# Substitutions in an antibody Fv against a histidine kinase/HSP90-like ATPase domain

The target was a histidine kinase/HSP90-like ATPase domain-containing protein from Actinomycetota.

Target sequence: MFPENSFRGKSTYSDNKQETPDSERGKVLDDKEDLIRLRLPADPFSQQVIRLAVYMIGSRMEFNLAQLEDLRIAVDEASSFTLSHTPGDGKIQVEIGPGEEYLEIILISIPSTDCQGHLAMPASLSRLIMESVVDAVDIKNEEDLCRISLRKKSPFQEVSTI

Starting Fv, numbered sequentially along each chain (H: heavy, L: light; target residues have no prefix): VH: EVQLEESGGGLVTPGGSLRLSCAASGYTEGLKLLSWVRQTPEKRLEWVAFIIPDGNEKSYPDTVKGRFTISRDDAKNTLYLQMSSLQSEDTAMYYCTRSYKLIRPYWGRGTTLTVSS VL: QAVVTQESALTTSPGETVTLTCRSSTGAVTRSNLVNWVQEKPDHLFTGLIGATNKRSAGVPVRFSGSLIGGKAALTITGAQTEDEAIYFCALLYGTQWVFGGGTKLTVL

Modelled complex:
């Protein structure tokens, strides 16, 4: 093992411009009571975990079967893209925010520095597929944040008051 | 509202080449999938090409791959289909389509290609 | 390659409900096939009615609805009108490939 730490002369942990803890990196949604955040290996197995989590939360929100299949299609496209552009030692973070008007799902490549040249959205058909089955798709490719956001209109107004 | 007008059809002998054009007018912003679809004399519809302008992503079925090329000129709001090595099976009415997302509301009136010896 | 099959012809009357179906040779039709329905009226007038299985295009009358029934795609016209006499095609997406059905001639008597 060598942390030969190629440049050992670095000062201590205080070189950062801001003192953001590692546990706070990659957070996009505000910490709400119902927010679910997963941080997963950059591995095909993680796609299955994400799919199941979104399905279970959507089912609890009483999306019907057609809506749940739409969510699955969108999440599969988004997670496949995110996974294919995340290095093997990286992570995929998923934020699932149920709301009164929308279910919001955000997929984030970590570390975000890989977004700058290789996480541009190259598969235009995948984006159109996502846009056809959810209500909004937003893709950001910024220096320190690479993410896909999906929004599906919530069925809450029809059901939950009883 | 979008209006689409195809042109360039005609009579061609087997092995020949032809380019179809499709001019669009009206409000075209937000249209994401530009495509060519043909209707054969037997009245079957066949997809022959699409292009997604955002990434210049193109796709073709095996029946025309290598012989047909879809392209566009954004300044003229025009879609093209360059066809070569034409065969009798390519005889059809050719339509251009524009879609909003993956819904194809807008179709042209078509232009006829006949491949005959 | 996938084959998409539709009824060749159906007859209905004004005010009746009629359902056209679209079957895939590869198995049950799902929302992943992003089914489109297209109407052809005389003089080669094509109009896209429905995409993504059940989403109506703007301006399409509400009597047209799309669904999945019994492993097939379905176009239902609730309260058919004489102007609905047309040929109706479905199209299914398989990966990057669109495949059309053979079309259903709907007659409204």
């Amino acid at each position: 093992m060598f942390p030969e730490n190629s440049f050992r002369g670095k000062s201590t942990y205080s070189d950062n411009k801001q003192e953001t803890p590692d546990s706070e990196r990659g957070k996009v949604l505000d910490d709400k009571e119902d927010l679910i955040r997963l941080r997963l290996p950059a591995d095909p197995f993680s796609q299955q975990v994400i799919r199941l989590a979104v399905y279970m939360i959507g089912s609890r929100m009483e999306f019907n079967l057609a809506q749940l299949e739409d969510l699955r299609i969108a999440v599969d496209e988004a997670s496949s893209f995110t996974l294919s552009h995340t290095p093997g030692d990286g992570k995929i973070q998923v934020e699932i925010g149920p709301g009164e008007e929308y279910l919001e799902i955000i997929l984030i490549s970590i570390p975000s520095t890989d977004c700058q040249g290789h996480l541009a959205m190259p598969a235009s058909l995948s984006r159109l597929i996502m846009e056809s089955v959810v209500d909004a798709v937003d893709i950001k490719n910024e220096e320190d944040l690479c993410r896909i956001s999906l929004r599906k209109k919530s069925p809450f107004q029809e059901v939950s008051t009883i | 509202e979008v209006q689409l007008e195809e042109s360039g059809g005609g009579l061609v002998t087997p092995g020949g080449s032809l380019r179809l054009s499709c001019a669009a007018s009206g409000y075209t912003e937000g249209l994401k999938l530009l495509s060519w679809v043909r209707q054969t004399p037997e009245k079957r519809l066949e997809w022959v090409a699409f292009i997604i302008p955002d990434g210049n992503e193109k796709s073709y079925p095996d029946t025309v791959k290598g012989r047909f090329t879809i392209s566009r000129d954004d300044a003229k709001n025009t879609l093209y289909l360059q066809m070569s090595s034409l065969q009798s099976e390519d005889t059809a009415m050719y339509y251009c389509t524009r879609s909003y997302k993956l819904i194809r509301p807008y179709w042209g009136r078509g232009t006829t290609l006949t491949v005959s010896s | 390659q996938a084959v998409v099959t539709q009824e060749s012809a159906l007859t209905t009357s004004p005010g009746e409900t009629v359902t056209l179906t679209c079957r895939s040779s590869t198995g049950a039709v799902t929302r992943s096939n992003l089914v489109n329905w297209v109407q052809e009226k005389p003089d080669h007038l094509f109009t896209g009615l429905i995409g993504a299985t059940n989403k109506r295009s703007a301006g399409v009358p509400v009597r047209f609805s799309g669904s999945l029934i019994g492993g097939k795609a379905a176009l239902t016209i609730t309260g058919a009108q004489t102007e609905d006499e047309a040929i109706y095609f479905c199209a299914l997406l398989y990966g990057t490939q669109w495949v059309f059905g053979g079309g259903t001639k709907l007659t409204v008597l």

All structures and effects on binding were computed, and none was measured.

## 1. L:L93E

Carrying L:L93E, the binder was predicted to be far weaker than the starting design, which remained the running best. L:L93, in CDR-L3, had packed against the target's helical I129. The variant had no reliable modelled pose, plausibly because a carboxylate is costly to bury against an aliphatic side chain.

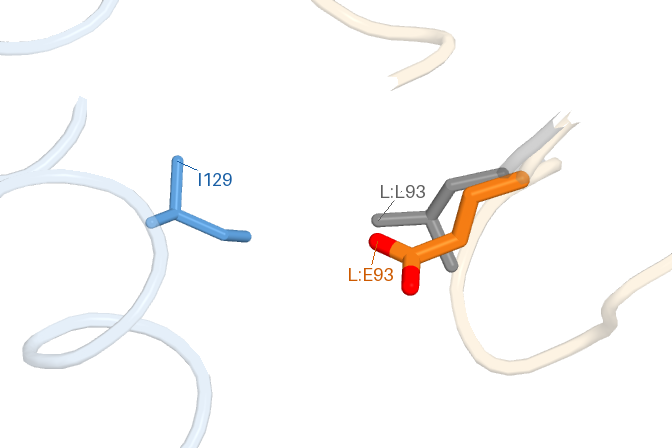
L:L93E laid onto the earlier design's pose beside I129, with the old side chain gray, the new one orange and the target blue. The close-ups each come from a single predicted structure, whose polar contacts are dashed; some don't hold up in repeat predictions, and the text doesn't count them.

## 2. H:L102G/L:K55I/L:T96R

The H:L102G/L:K55I/L:T96R variant was set against the running best, and its computed binding was far inferior. H:L102 (CDR-H3) had rested on L128 and I129, L:T96 (CDR-L3) on L125, and L:K55 (CDR-L2) near the like-charged K152. No dependable pose emerged. Lost leucine packing or an arginine beside L125 could have outweighed any relief of repulsion, but the effects could not be separated.

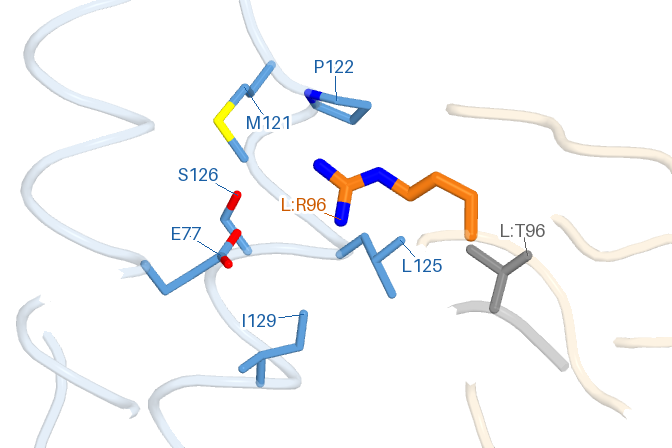
L:T96R with target residues E77, M121, P122, L125, S126 and I129.

## 3. H:L102P

Adding H:L102P was expected to make binding much weaker. The complex again could not be modelled with confidence. Proline restricts the backbone and, like glycine, lacks leucine's reach, suggesting that L128 and I129 needed a projecting hydrophobic partner.

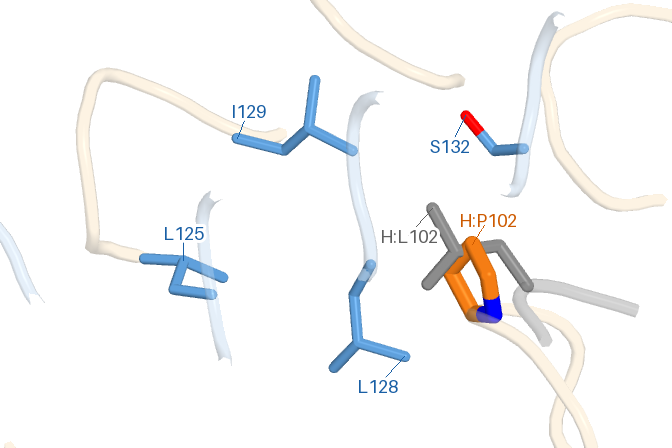
H:L102P with target residues L125, L128, I129 and S132.

## 4. L:R31H

Following L:R31H, the target was predicted to be bound about as well as by the running best, so the arginine stayed. In CDR-L1, L:R31 had packed on A66, E69 and D70, hydrogen-bonded to the A66 backbone and formed a salt bridge with D70. Histidine kept only the packing on A66 and E69, so the polar contacts appeared dispensable in this design.

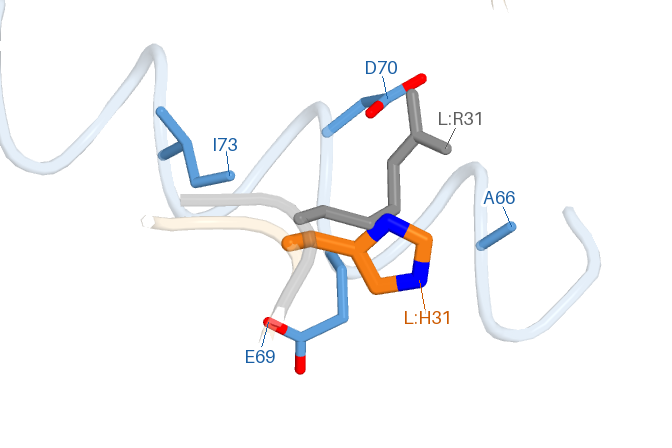
L:R31H with target residues A66, E69, D70 and I73.

## 5. L:L34F

The L:L34F variant's predicted affinity increased, and it became the running best. Leucine at this CDR-L1 position had touched only I129, whereas phenylalanine also reached I73, S132 and V133. The larger ring probably covered more of this mostly nonpolar helical surface, shielding it from water.

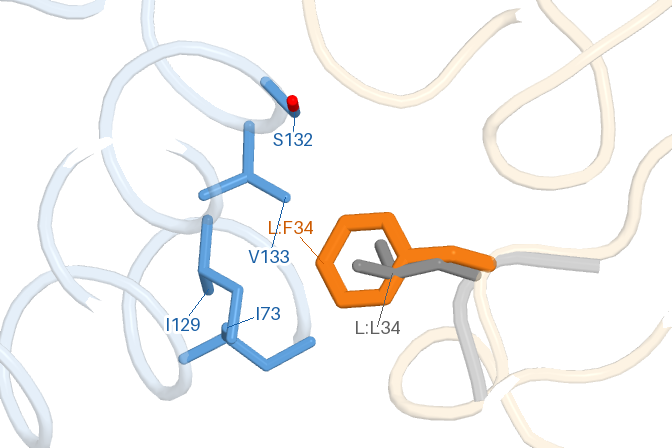
L:L34F with target residues I73, I129, S132 and V133.

## 6. L:A52P

Carrying L:A52P, the binder was predicted to be stronger than the running best, and the substitution was carried forward. Neither residue at this CDR-L2 position made a steady target contact, so contacts did not explain the gain. Proline may have stiffened the loop in a useful shape.

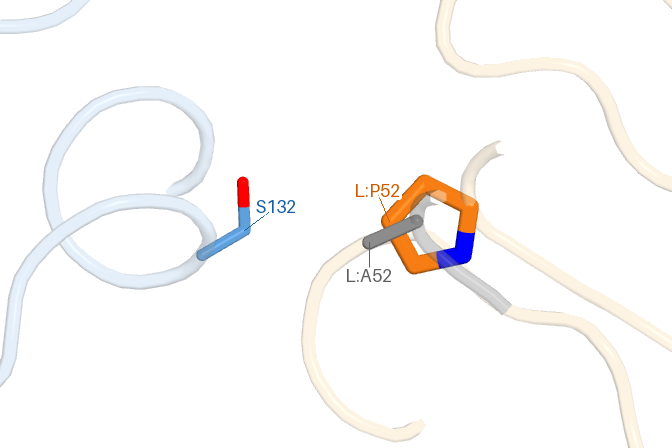
L:A52P with target residue S132.

## 7. H:D54E/L:R31Y/L:F34L

Set against the running best, H:D54E/L:R31Y/L:F34L showed inferior modelled binding and was dropped. Tyrosine kept the packing on A66 and E69 but lost the D70 salt bridge, and leucine shrank the phenylalanine's footprint to I129. Position H:54, in CDR-H2, had no lasting contact either way.

Elsewhere, H:K32 gained a salt bridge with E131, L:S32 a hydrogen bond to R72, and L:P52 packing on S132. Meanwhile H:K101 lost its hydrogen bond to the E131 backbone, and L:S32 left I73. This design alone could not apportion the loss.

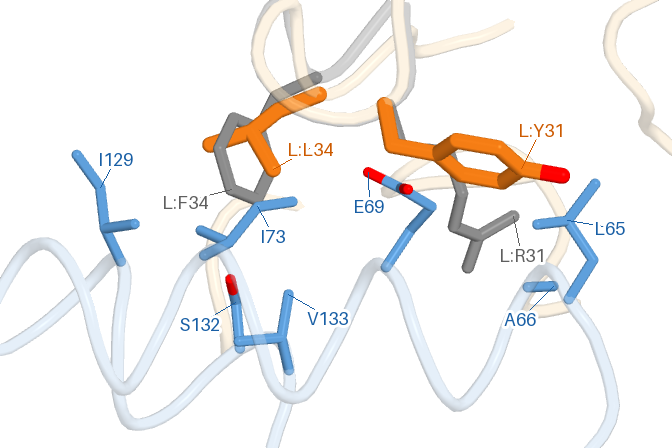
L:R31Y and L:F34L with target residues L65, A66, E69, I73, I129, S132 and V133.

## 8. L:Q97L

Adding L:Q97L was expected to weaken binding, so glutamine was retained. Neither side chain at this CDR-L3 position steadily touched the target. Any cause was presumably indirect, perhaps a change in loop conformation.

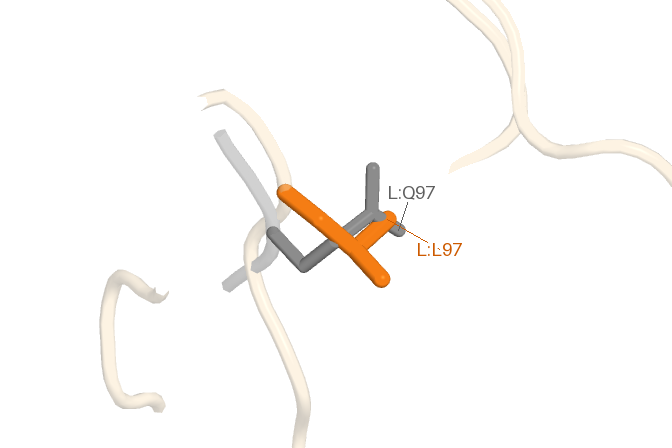
L:Q97L, with no target residue close enough to draw.

## 9. H:F50T

Following H:F50T, the target was predicted to be bound worse than by the running best. The CDR-H2 phenylalanine had only grazed L125, and threonine made no steady contact. The ring, which was kept, may have mattered both for that nonpolar touch and for supporting neighbouring binder residues.

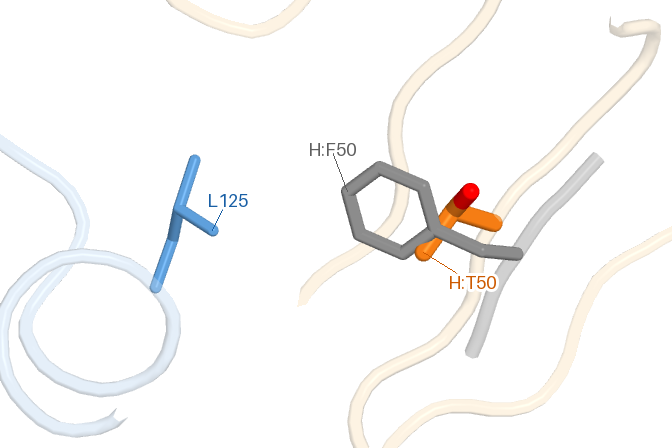
H:F50T with target residue L125.

## 10. L:F34L

The L:F34L variant's computed affinity decreased sharply, so phenylalanine stayed. Leucine held on to I129 but gave up I73, S132 and V133. This mirrored design 5 and supported the inference that hydrophobicity alone was not enough here: the side chain also needed breadth.

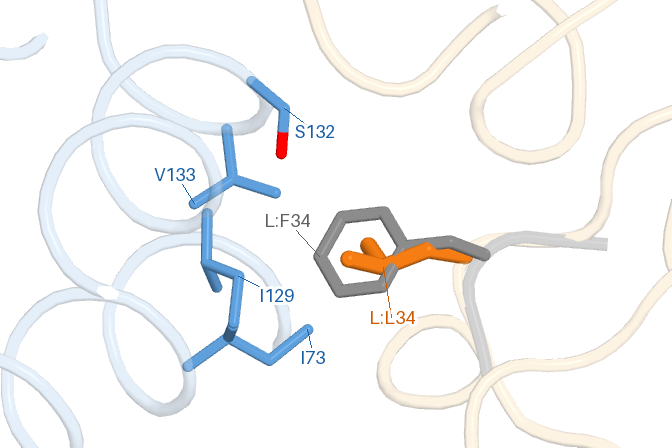
L:F34L with target residues I73, I129, S132 and V133.

## 11. H:G30D/L:S32R/L:N54D

Carrying H:G30D/L:S32R/L:N54D, the binder was predicted to be stronger, and it became the running best. In CDR-L1, L:R32 preserved serine's packing on I73 and added a salt bridge with E77. Arginine suits such a site, since its hydrocarbon stem can lie on a nonpolar residue while its tip reaches an acid.

Positions H:30 (CDR-H1) and L:54 (CDR-L2) had no steady contacts before or after, while H:L102 gained packing on S132. The salt bridge was a plausible cause of the improvement, but no substitution was tested alone.

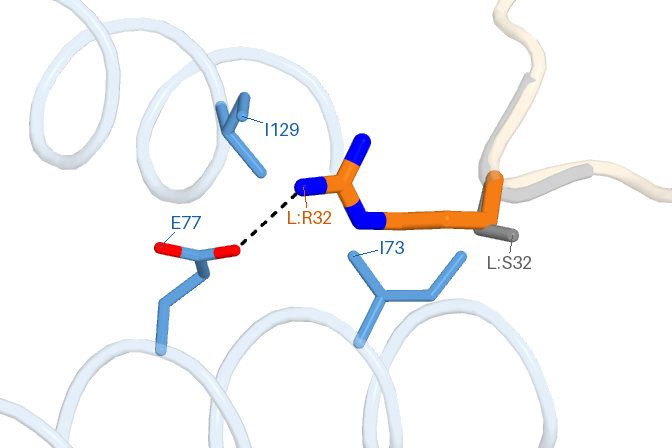
L:S32R with target residues I73, E77 and I129.

## 12. L:R31V

The L:R31V variant was compared with the running best, and its modelled binding was far inferior. Valine touched E69 and I73, losing arginine's packing on A66 and D70 and its salt bridge. L:R32 also lost I73, and H:K101 its hydrogen bond to the E131 backbone. H:E57 exchanged a hydrogen bond to the L125 backbone for one to S124.

A new salt bridge from L:K55 to D70 did not compensate. The short, branched valine may have unsettled the wider interface, and arginine was retained.

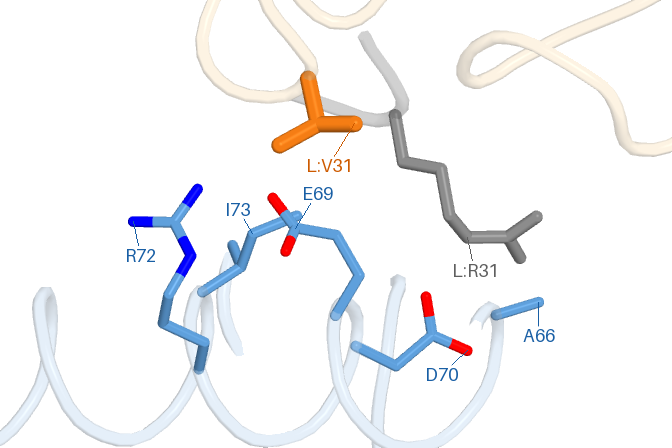
L:R31V with target residues A66, E69, D70, R72 and I73.

## 13. H:P53E

Adding H:P53E was expected to leave binding essentially unchanged, and it was not adopted. Neither residue at this CDR-H2 position engaged the target steadily, which may explain why a new charge was tolerated.

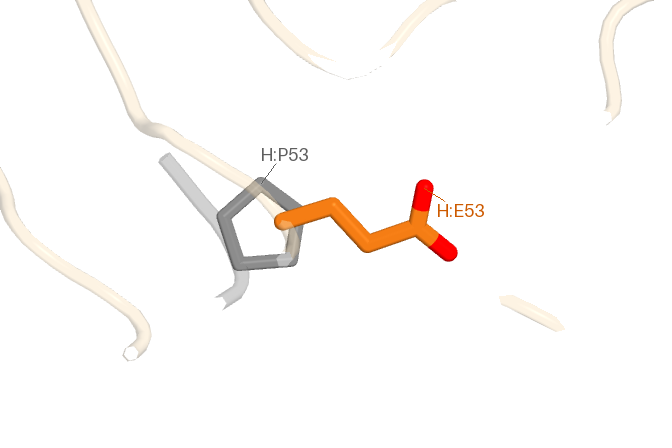
H:P53E, with no target residue close enough to draw.

## 14. L:R31Y

Following L:R31Y, the target was predicted to be bound far worse than by the running best, so arginine stayed. Tyrosine packed on A66 and E69 but lost both the packing and the salt bridge with D70. Histidine had kept the same contacts without penalty in design 4, so losing the bridge was not a full explanation. Tyrosine's bulk, or the substitutions accumulated since then, may have mattered.

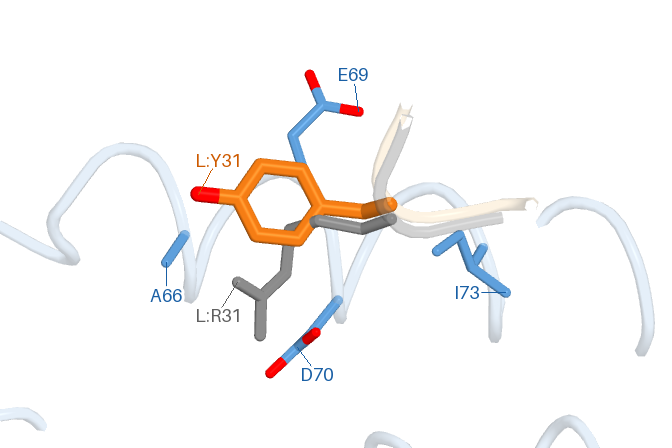
L:R31Y with target residues A66, E69, D70 and I73.

## 15. H:E29S

The H:E29S variant's predicted affinity was maintained, and the running best stood. This CDR-H1 position made no persistent target contact with either residue, so its charge probably contributed little.

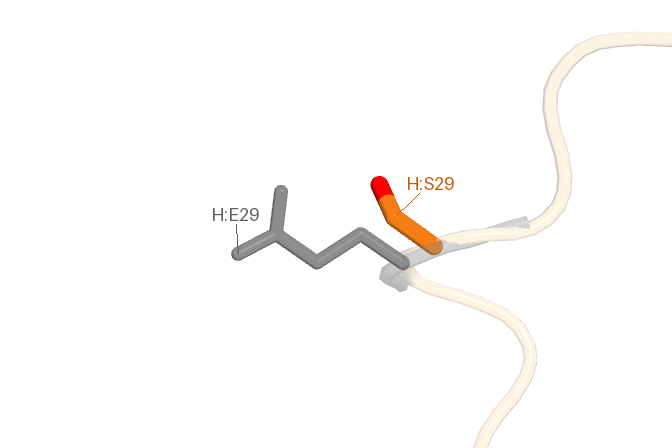
H:E29S, with no target residue close enough to draw.

## The overall best and what the target favored

The overall best was design 11, carrying H:G30D/L:S32R/L:L34F/L:A52P/L:N54D. It had a confidently modelled interface and was predicted to bind far better than the starting Fv.

Final sequence: VH: EVQLEESGGGLVTPGGSLRLSCAASGYTEDLKLLSWVRQTPEKRLEWVAFIIPDGNEKSYPDTVKGRFTISRDDAKNTLYLQMSSLQSEDTAMYYCTRSYKLIRPYWGRGTTLTVSS VL: QAVVTQESALTTSPGETVTLTCRSSTGAVTRRNFVNWVQEKPDHLFTGLIGPTDKRSAGVPVRFSGSLIGGKAALTITGAQTEDEAIYFCALLYGTQWVFGGGTKLTVL

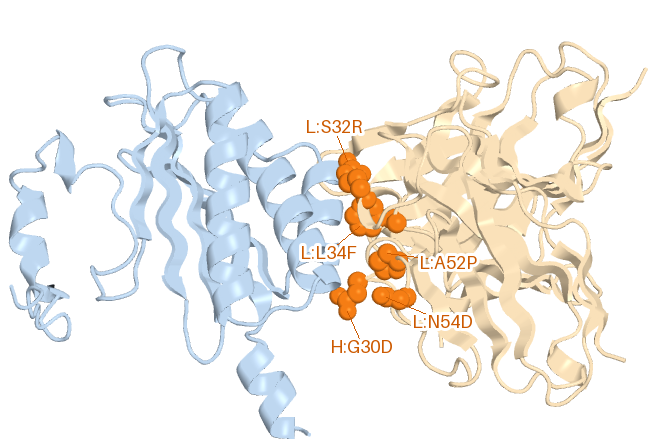
The final complex, with the target pale blue, the binder pale orange and side chains that differ from the start as orange spheres.

The predictions favored nonpolar cover for the helical patch of L125, L128, I129 and V133. That meant a broad aromatic ring at L:34, finally resting on I129 and V133, and leucine at H:102 against L128, I129 and S132. They also favored keeping L:L93 and H:F50, despite their limited contacts. H:I52, H:K32, H:L33 and L:T96 completed the packing, and H:E57 and H:K101 hydrogen-bonded to the target backbone, though none of these six was varied alone.

On the acidic helix, the models favored long, positive side chains: L:R31 at D70 and, with less direct evidence, L:R32 at E77. Histidine was tolerated at L:31 in the starting background. Without steadily touching the target, proline at L:52 and glutamine at L:97 were also preferred, while H:29 and H:53 tolerated the substitutions tried.

The predictions argued against an acid at L:93, proline at H:102, smaller side chains at L:34 or H:50, valine or tyrosine at L:31, and leucine at L:97.